Engineer: The target is a YtzH-like protein from Salipaludibacillus, with this sequence: MSIDYHHQLELLNDILENQLDEHYGSHDEFHQLQSLIQSLTQNPDVPLELKQTLAAIEQYAYQHDQEGQHAISPSPELSQWIQAVQSTNQQLK

The starting design is a 91-residue minibinder: SSMREIIEKIRNAINNGDVIQIAKLLPELLEKFLKKVDPKDKKLIDFVLELAINIVKIAKRTDWKSPKKRKKAIRLLQRFLNSVADQVLSQ

Structure prediction before any mutation:
């Protein structure tokens, strides 16, 4: 069974992991994160347990996009968001 | 010449790290998409354009000589391309 939001969660996760690994995020990436989260939030199949994490990621992306801050410092929050997204995707298998 | 054929050519170009081919084929795909999409569907158009911009920028900044960075870039670019495909082929 193919669930469209599964691919959106995978893309979301890969963007965040790449930003963490590179210590860098571009304006276009932060805008993409916001667009993905808006789509995921409107999808009723997305687990409610992920909703707080998605809101936090959206705020993170919005602030970096607004402030033009492209340098990414490792943080426990970013790692926790990545783990939450990964855990949700694994449950769908 | 179909969108499906162009998508597969871009997929192969990503696997080969062929940035020039990626940059040539994406505008061709977008041209075909824009001719078929409802021009009033601005959210869809903007989303697809944003995905395509990210593909080109990531491909251009990738260190293709590093095996580790190459593998990560291919994975990321293929996920962006899959998102493009999902949007353009479902219309």
């Amino acid at each position: 069974m193919s669930i469209d939001y599964h691919h959106q969660l995978e893309l979301l996760n890969d963007i965040l992991e790449n930003q963490l690994d590179e210590h860098y995020g571009s304006h276009d990436e932060f805008h993409q994160l916001q667009s993905l989260i808006q789509s995921l939030t409107q999808n009723p199949d997305v687990p409610l347990e992920l909703k707080q994490t998605l809101a936090a990621i959206e705020q993170y992306a919005y602030q970096h996009d607004q402030e033009g801050q492209h340098a990414i410092s490792p943080s426990p929050e970013l790692s926790q968001w990545i783990q939450a997204v990964q855990s949700t995707n694994q449950q769908l298998k | 010449s179909s969108m499906r054929e162009i998508i597969e050519k871009i997929r192969n170009a990503i696997n080969n790290g062929d940035v020039i081919q990626i940059a040539k084929l994406l505008p061709e795909l977008l041209e075909k998409f824009l001719k078929k999409v409802d021009p009033k569907d601005k959210k869809l158009i903007d989303f697809v354009l944003e995905l395509a911009i990210n593909i080109v920028k990531i491909a251009k900044r990738t260190d293709w000589k590093s095996p580790k960075k190459r593998k990560k870039a291919i994975r990321l670019l293929q996920r962006f391309l899959n998102s493009v495909a999902d949007q353009v082929l479902s219309q």

Where does it sit?

Analyst: Its helices 3 and 4 lie against a mostly helical site, which includes the target's Leu11, Gln32 and the acidic Asp14 and Asp28. All structures and effects here come from computational prediction, not measurement.

Engineer: What does serine 83 to arginine do, on binder helix 4?

Analyst: Ser83 only grazes target Leu11. The mutant ranks worse than the start. The model cannot place it reliably, perhaps because a long, charged side chain suits this spot poorly.

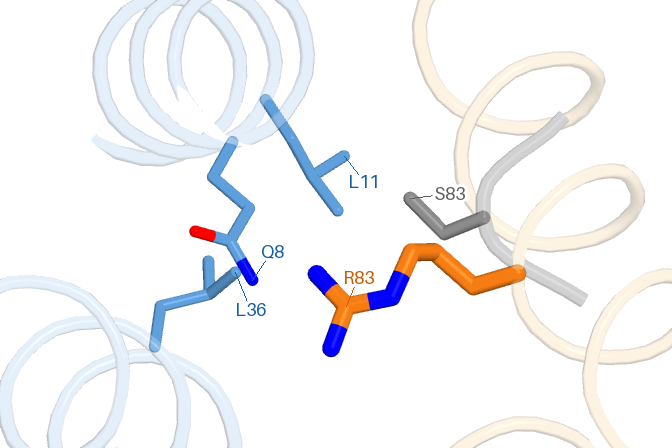
Serine 83 to arginine, with the old side chain gray, the new one orange, and target Gln8, Leu11 and Leu36 blue. The close-ups each come from a single predicted structure, whose polar contacts are dashed; some don't hold up in repeat predictions, and the text doesn't count them.

Engineer: And phenylalanine 80 to asparagine, on the same helix?

Analyst: Phe80 rests against target Leu11, Ile15 and Gln32. The modelled interface improves greatly, making this the current lead. Asn80 keeps the Leu11 contact and hydrogen-bonds to Gln32, suggesting that a polar group is welcome here. Binder Phe47 also gains contact with target Gln8 and Ser39, though binder Glu50 and Leu51 lose some packing.

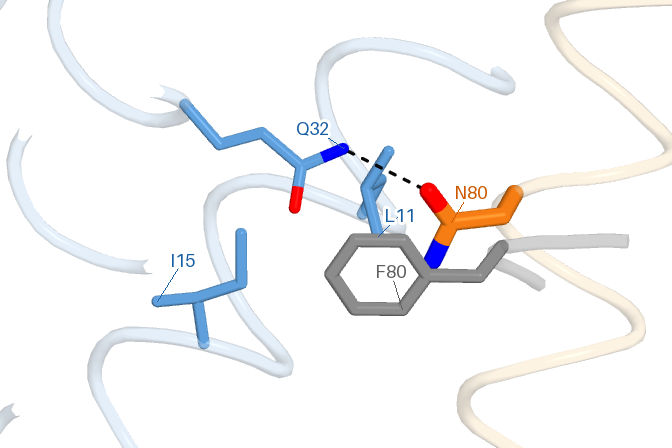
Phenylalanine 80 to asparagine, with target Leu11, Ile15 and Gln32.

Engineer: What about arginine 75 to lysine?

Analyst: Arg75, on helix 4, just brushes target Asp14. The replacement is predicted to be deleterious. Lys75 forms a salt bridge with Asp14, while binder Arg79 shifts its bridge from there to target Glu10, possibly a poor trade.

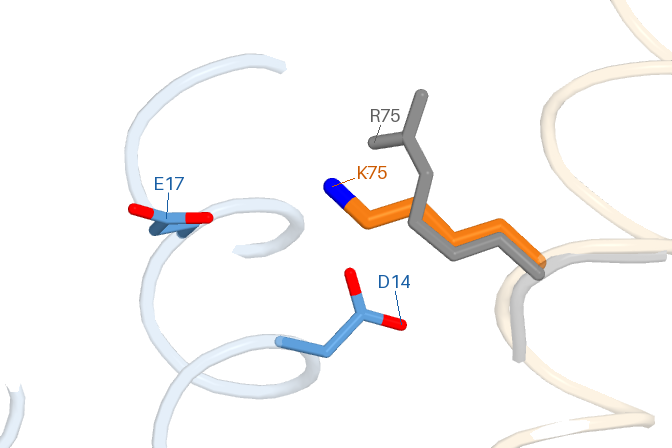
Arginine 75 to lysine, with target Asp14 and Glu17.

Engineer: Aspartate 86 to glutamine, near the end of helix 4?

Analyst: Asp86 lies against target His7 and hydrogen-bonds to it. This mutant is far less likely to bind, by the model. No dependable arrangement emerges; the histidine may prefer a carboxylate to a longer, neutral amide.

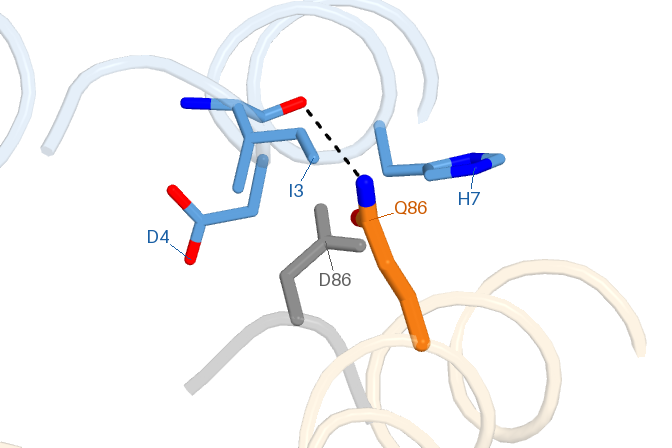
Aspartate 86 to glutamine, with target Ile3, Asp4 and His7.

Engineer: How does arginine 79 to lysine fare?

Analyst: From helix 4, Arg79 touches target Glu10 and Leu11 and forms a salt bridge with Asp14. The mutant ranks worse. Lysine keeps the bridge but loses Glu10, and binder Asn54 loses its hydrogen bond to target Gln32. Arginine's broader tip probably spans this patch better.

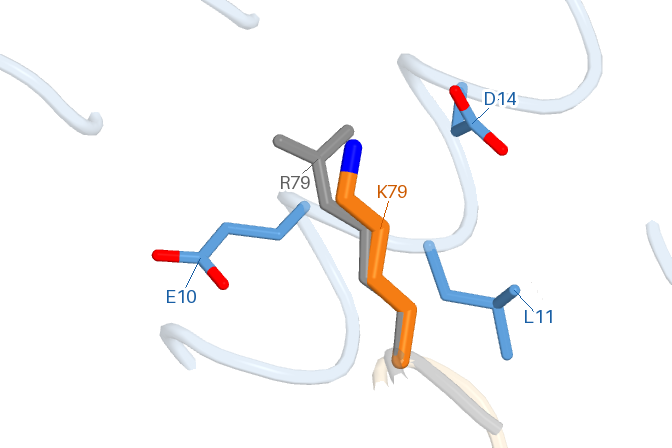
Arginine 79 to lysine, with target Glu10, Leu11 and Asp14.

Engineer: On helix 3, what about asparagine 54 to histidine?

Analyst: Asn54 hydrogen-bonds to target Gln32. The modelled interface deteriorates sharply. The binder's placement becomes uncertain, perhaps because the rigid ring fits badly.

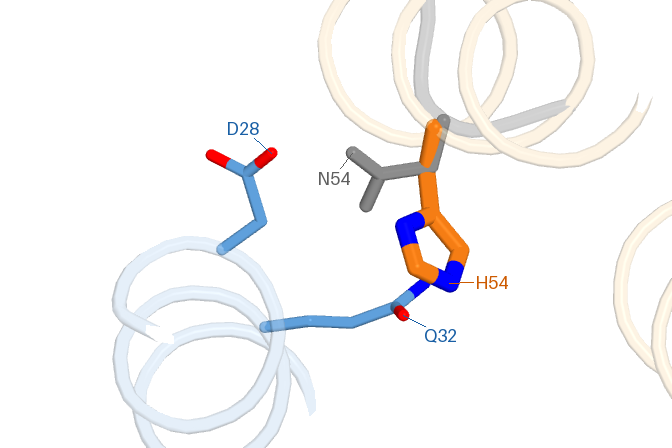
Asparagine 54 to histidine, overlaid on the earlier design's pose, with target Asp28 and Gln32.

Engineer: And arginine 61 to tyrosine, further along that helix?

Analyst: Arg61 makes a salt bridge with target Asp28. The mutant is expected to be a much weaker binder. It has no reliable placement, so the current lead may depend on that charge pair.

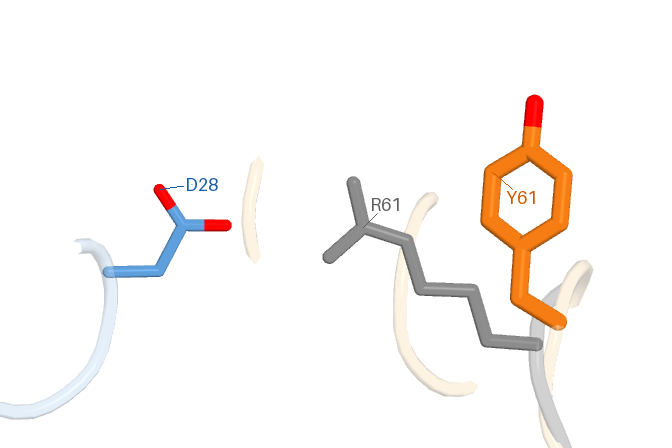
Arginine 61 to tyrosine, overlaid on the earlier design's pose, with target Asp28.

Engineer: What happens with serine 83 to valine?

Analyst: Ser83 skims target His7, Gln8 and Leu11. The mutant ranks far better and becomes the current lead. Valine nestles against all three, and its compact, nonpolar branch probably fills space that serine leaves open.

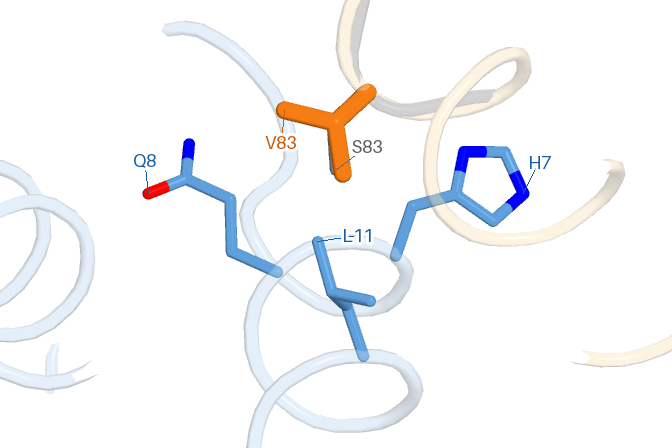
Serine 83 to valine, with target His7, Gln8 and Leu11.

Engineer: Phenylalanine 47 to leucine, on helix 3?

Analyst: Phe47 covers target Gln8, Ser35, Leu36 and Ser39. The replacement is predicted to be strongly deleterious. Leucine reaches only Ser35, suggesting that this surface needs the ring's breadth.

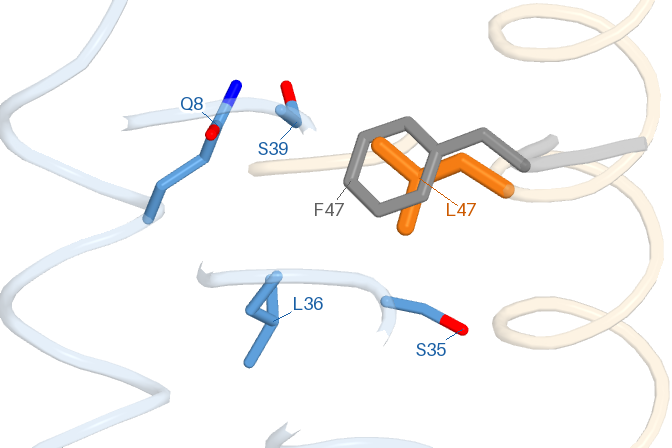
Phenylalanine 47 to leucine, with target Gln8, Ser35, Leu36 and Ser39.

Engineer: How about asparagine 54 to leucine?

Analyst: In the current lead, Asn54 hardly meets target Asp28 and Gln32. The replacement is predicted to be neutral and is not kept. Leucine leans on both, so a flexible nonpolar side chain seems tolerated without adding much.

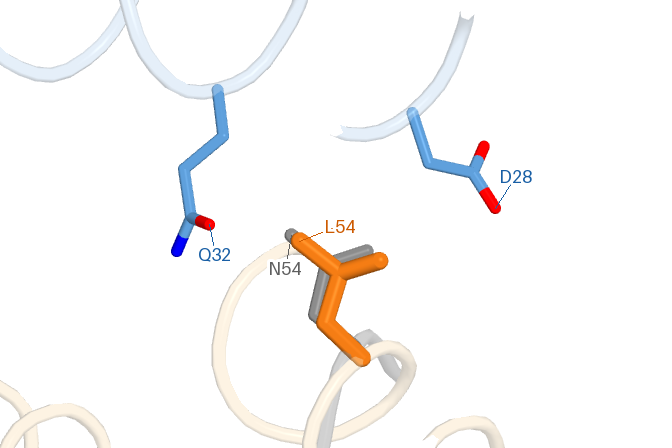
Asparagine 54 to leucine, with target Asp28 and Gln32.

Engineer: And arginine 79 to proline?

Analyst: Arg79 still lies across target Glu10, Leu11 and Asp14, bridging to the last. This mutant ranks far worse. Proline retains only Leu11, and binder Asn80 loses its hydrogen bond to target Gln32. Besides removing the charge, proline probably distorts the helix.

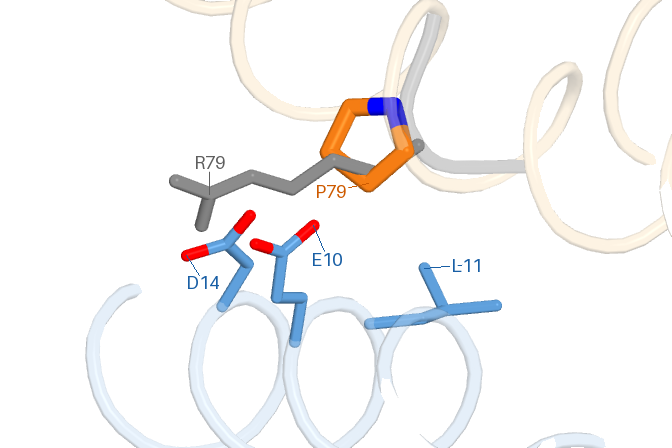
Arginine 79 to proline, with target Glu10, Leu11 and Asp14.

Engineer: What does phenylalanine 47 to arginine do?

Analyst: The ring spans target Gln8, Ser35, Leu36 and Ser39. By the model, binding becomes much less likely. No trustworthy complex results; a charged chain presumably cannot substitute for a flat, nonpolar face.

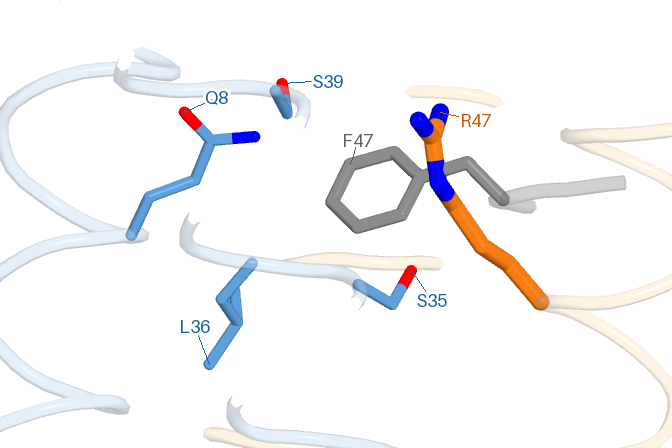
Phenylalanine 47 to arginine, with target Gln8, Ser35, Leu36 and Ser39.

Engineer: Lysine 57 to phenylalanine, on helix 3?

Analyst: Lys57 pairs with the charge of target Asp28. The modelled interface deteriorates. Phenylalanine scarcely reaches Asp28, and binder Lys72 loses its bridge to target Asp21, so lost charge pairing is the likely cost.

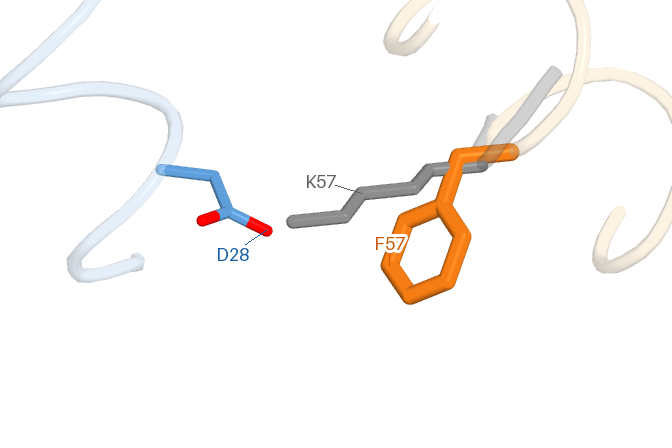
Lysine 57 to phenylalanine, with target Asp28.

Engineer: What about asparagine 80 to tyrosine?

Analyst: Asn80 touches target Leu11 and hydrogen-bonds to Gln32. This mutant is expected to be a stronger binder and becomes the current lead. Tyrosine packs against both, and binder Glu50 and Leu51 close in on Gln32, although binder Lys72 loses its bridge to target Asp21. Tyrosine may combine useful bulk with polarity that phenylalanine lacks, but the contacts do not establish a role for its hydroxyl.

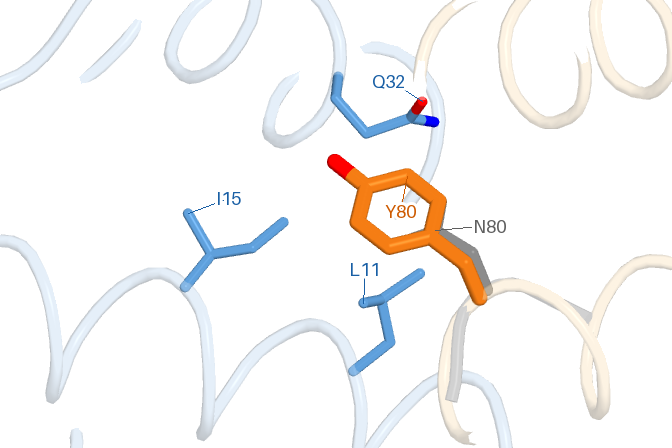
Asparagine 80 to tyrosine, with target Leu11, Ile15 and Gln32.

Engineer: And lysine 9 to glutamate, on helix 1?

Analyst: Lys9 has no lasting contact with the target. The ranking is essentially unchanged, and lysine stays. Glutamate makes none either, probably being too distant to matter.

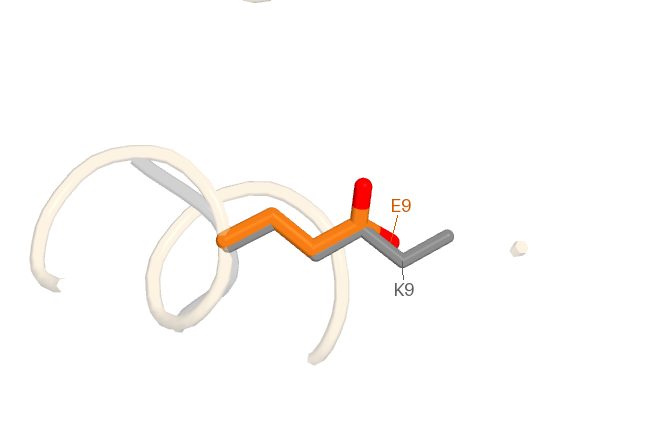
Lysine 9 to glutamate, with no target residue near enough to draw.

Engineer: How does arginine 61 to tyrosine fare in the current lead?

Analyst: Arg61 still bridges to target Asp28. Here the replacement is predicted to be neutral, and it is not carried forward. Tyrosine finds no steady partner. With binder Val83 and Tyr80 in place, the interface may be able to spare this bridge.

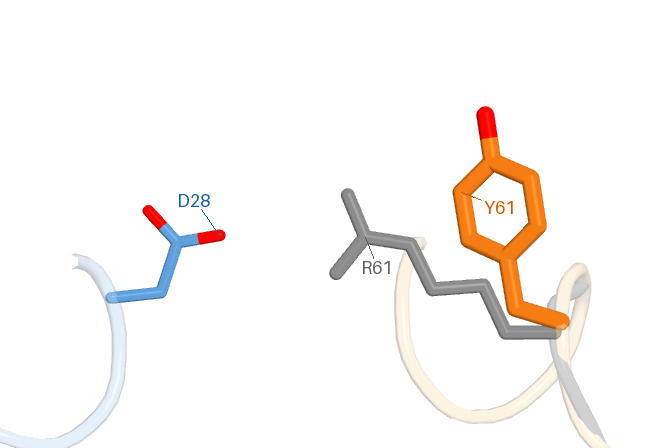
Arginine 61 to tyrosine, with target Asp28.

Engineer: Tyrosine 80 to aspartate?

Analyst: Tyr80 sits against target Leu11 and Gln32. The mutant ranks far worse. Its placement is unresolved, plausibly because aspartate gives up packing and puts a negative charge beside a leucine on an already acidic surface.

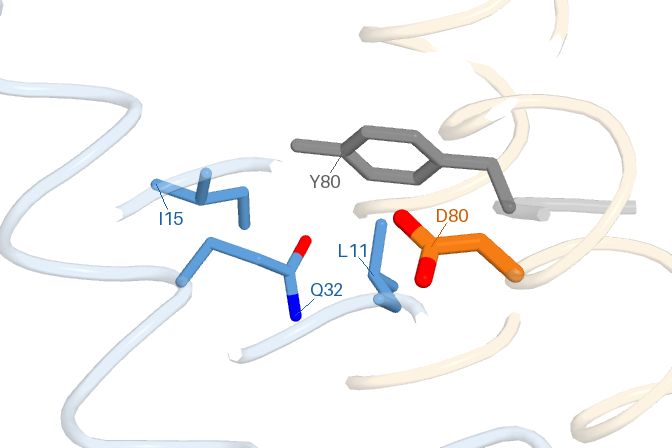
Tyrosine 80 to aspartate, overlaid on the earlier design's pose, with target Leu11, Ile15 and Gln32.

Engineer: And valine 83 to glutamate?

Analyst: Val83 contacts target His7, Gln8 and Leu11. A weaker binder is expected. Glutamate hydrogen-bonds to Gln8 but loses the other two, and binder Phe47 loses target Gln8 and Ser39. The new bond apparently cannot repay the lost packing.

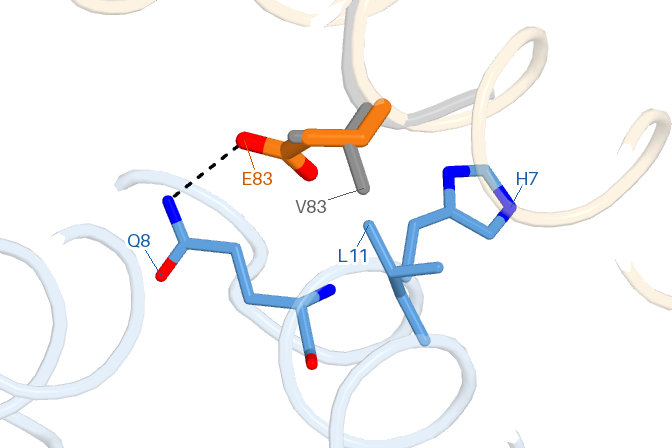
Valine 83 to glutamate, with target His7, Gln8 and Leu11.

Engineer: Which design comes out best overall?

Analyst: The one carrying Tyr80 and Val83, which ranks far better than the start and has a confidently predicted interface: SSMREIIEKIRNAINNGDVIQIAKLLPELLEKFLKKVDPKDKKLIDFVLELAINIVKIAKRTDWKSPKKRKKAIRLLQRYLNVVADQVLSQ

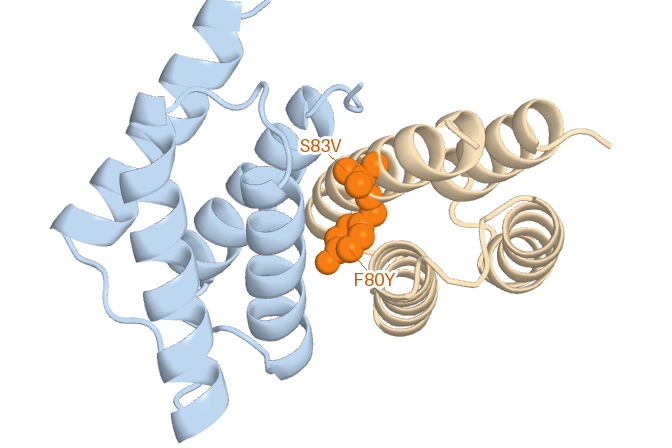
The final complex, with the target pale blue, the binder pale orange, and side chains that differ from the start as orange spheres.

Engineer: So what does this target want from a binder?

Analyst: The predictions favor uncharged packing flanked by charged contacts. On the binder, that means a broad aromatic ring at 47, a compact nonpolar residue at 83, and an uncharged side chain with a polar group at 80, preferably tyrosine, facing target Leu11 and Gln32. Around these, they favor arginines at 75 and 79 near target Asp14, lysine at 57 for target Asp28, and aspartate at 86 for target His7.

Binder position 54 accepts asparagine or leucine, and Arg61 appears to matter less once the packing improves. The predictions argue against charges at 47, 80 and 83, leucine at 47, histidine at 54 and proline at 79, and even against lysine in place of arginine at 75 or 79.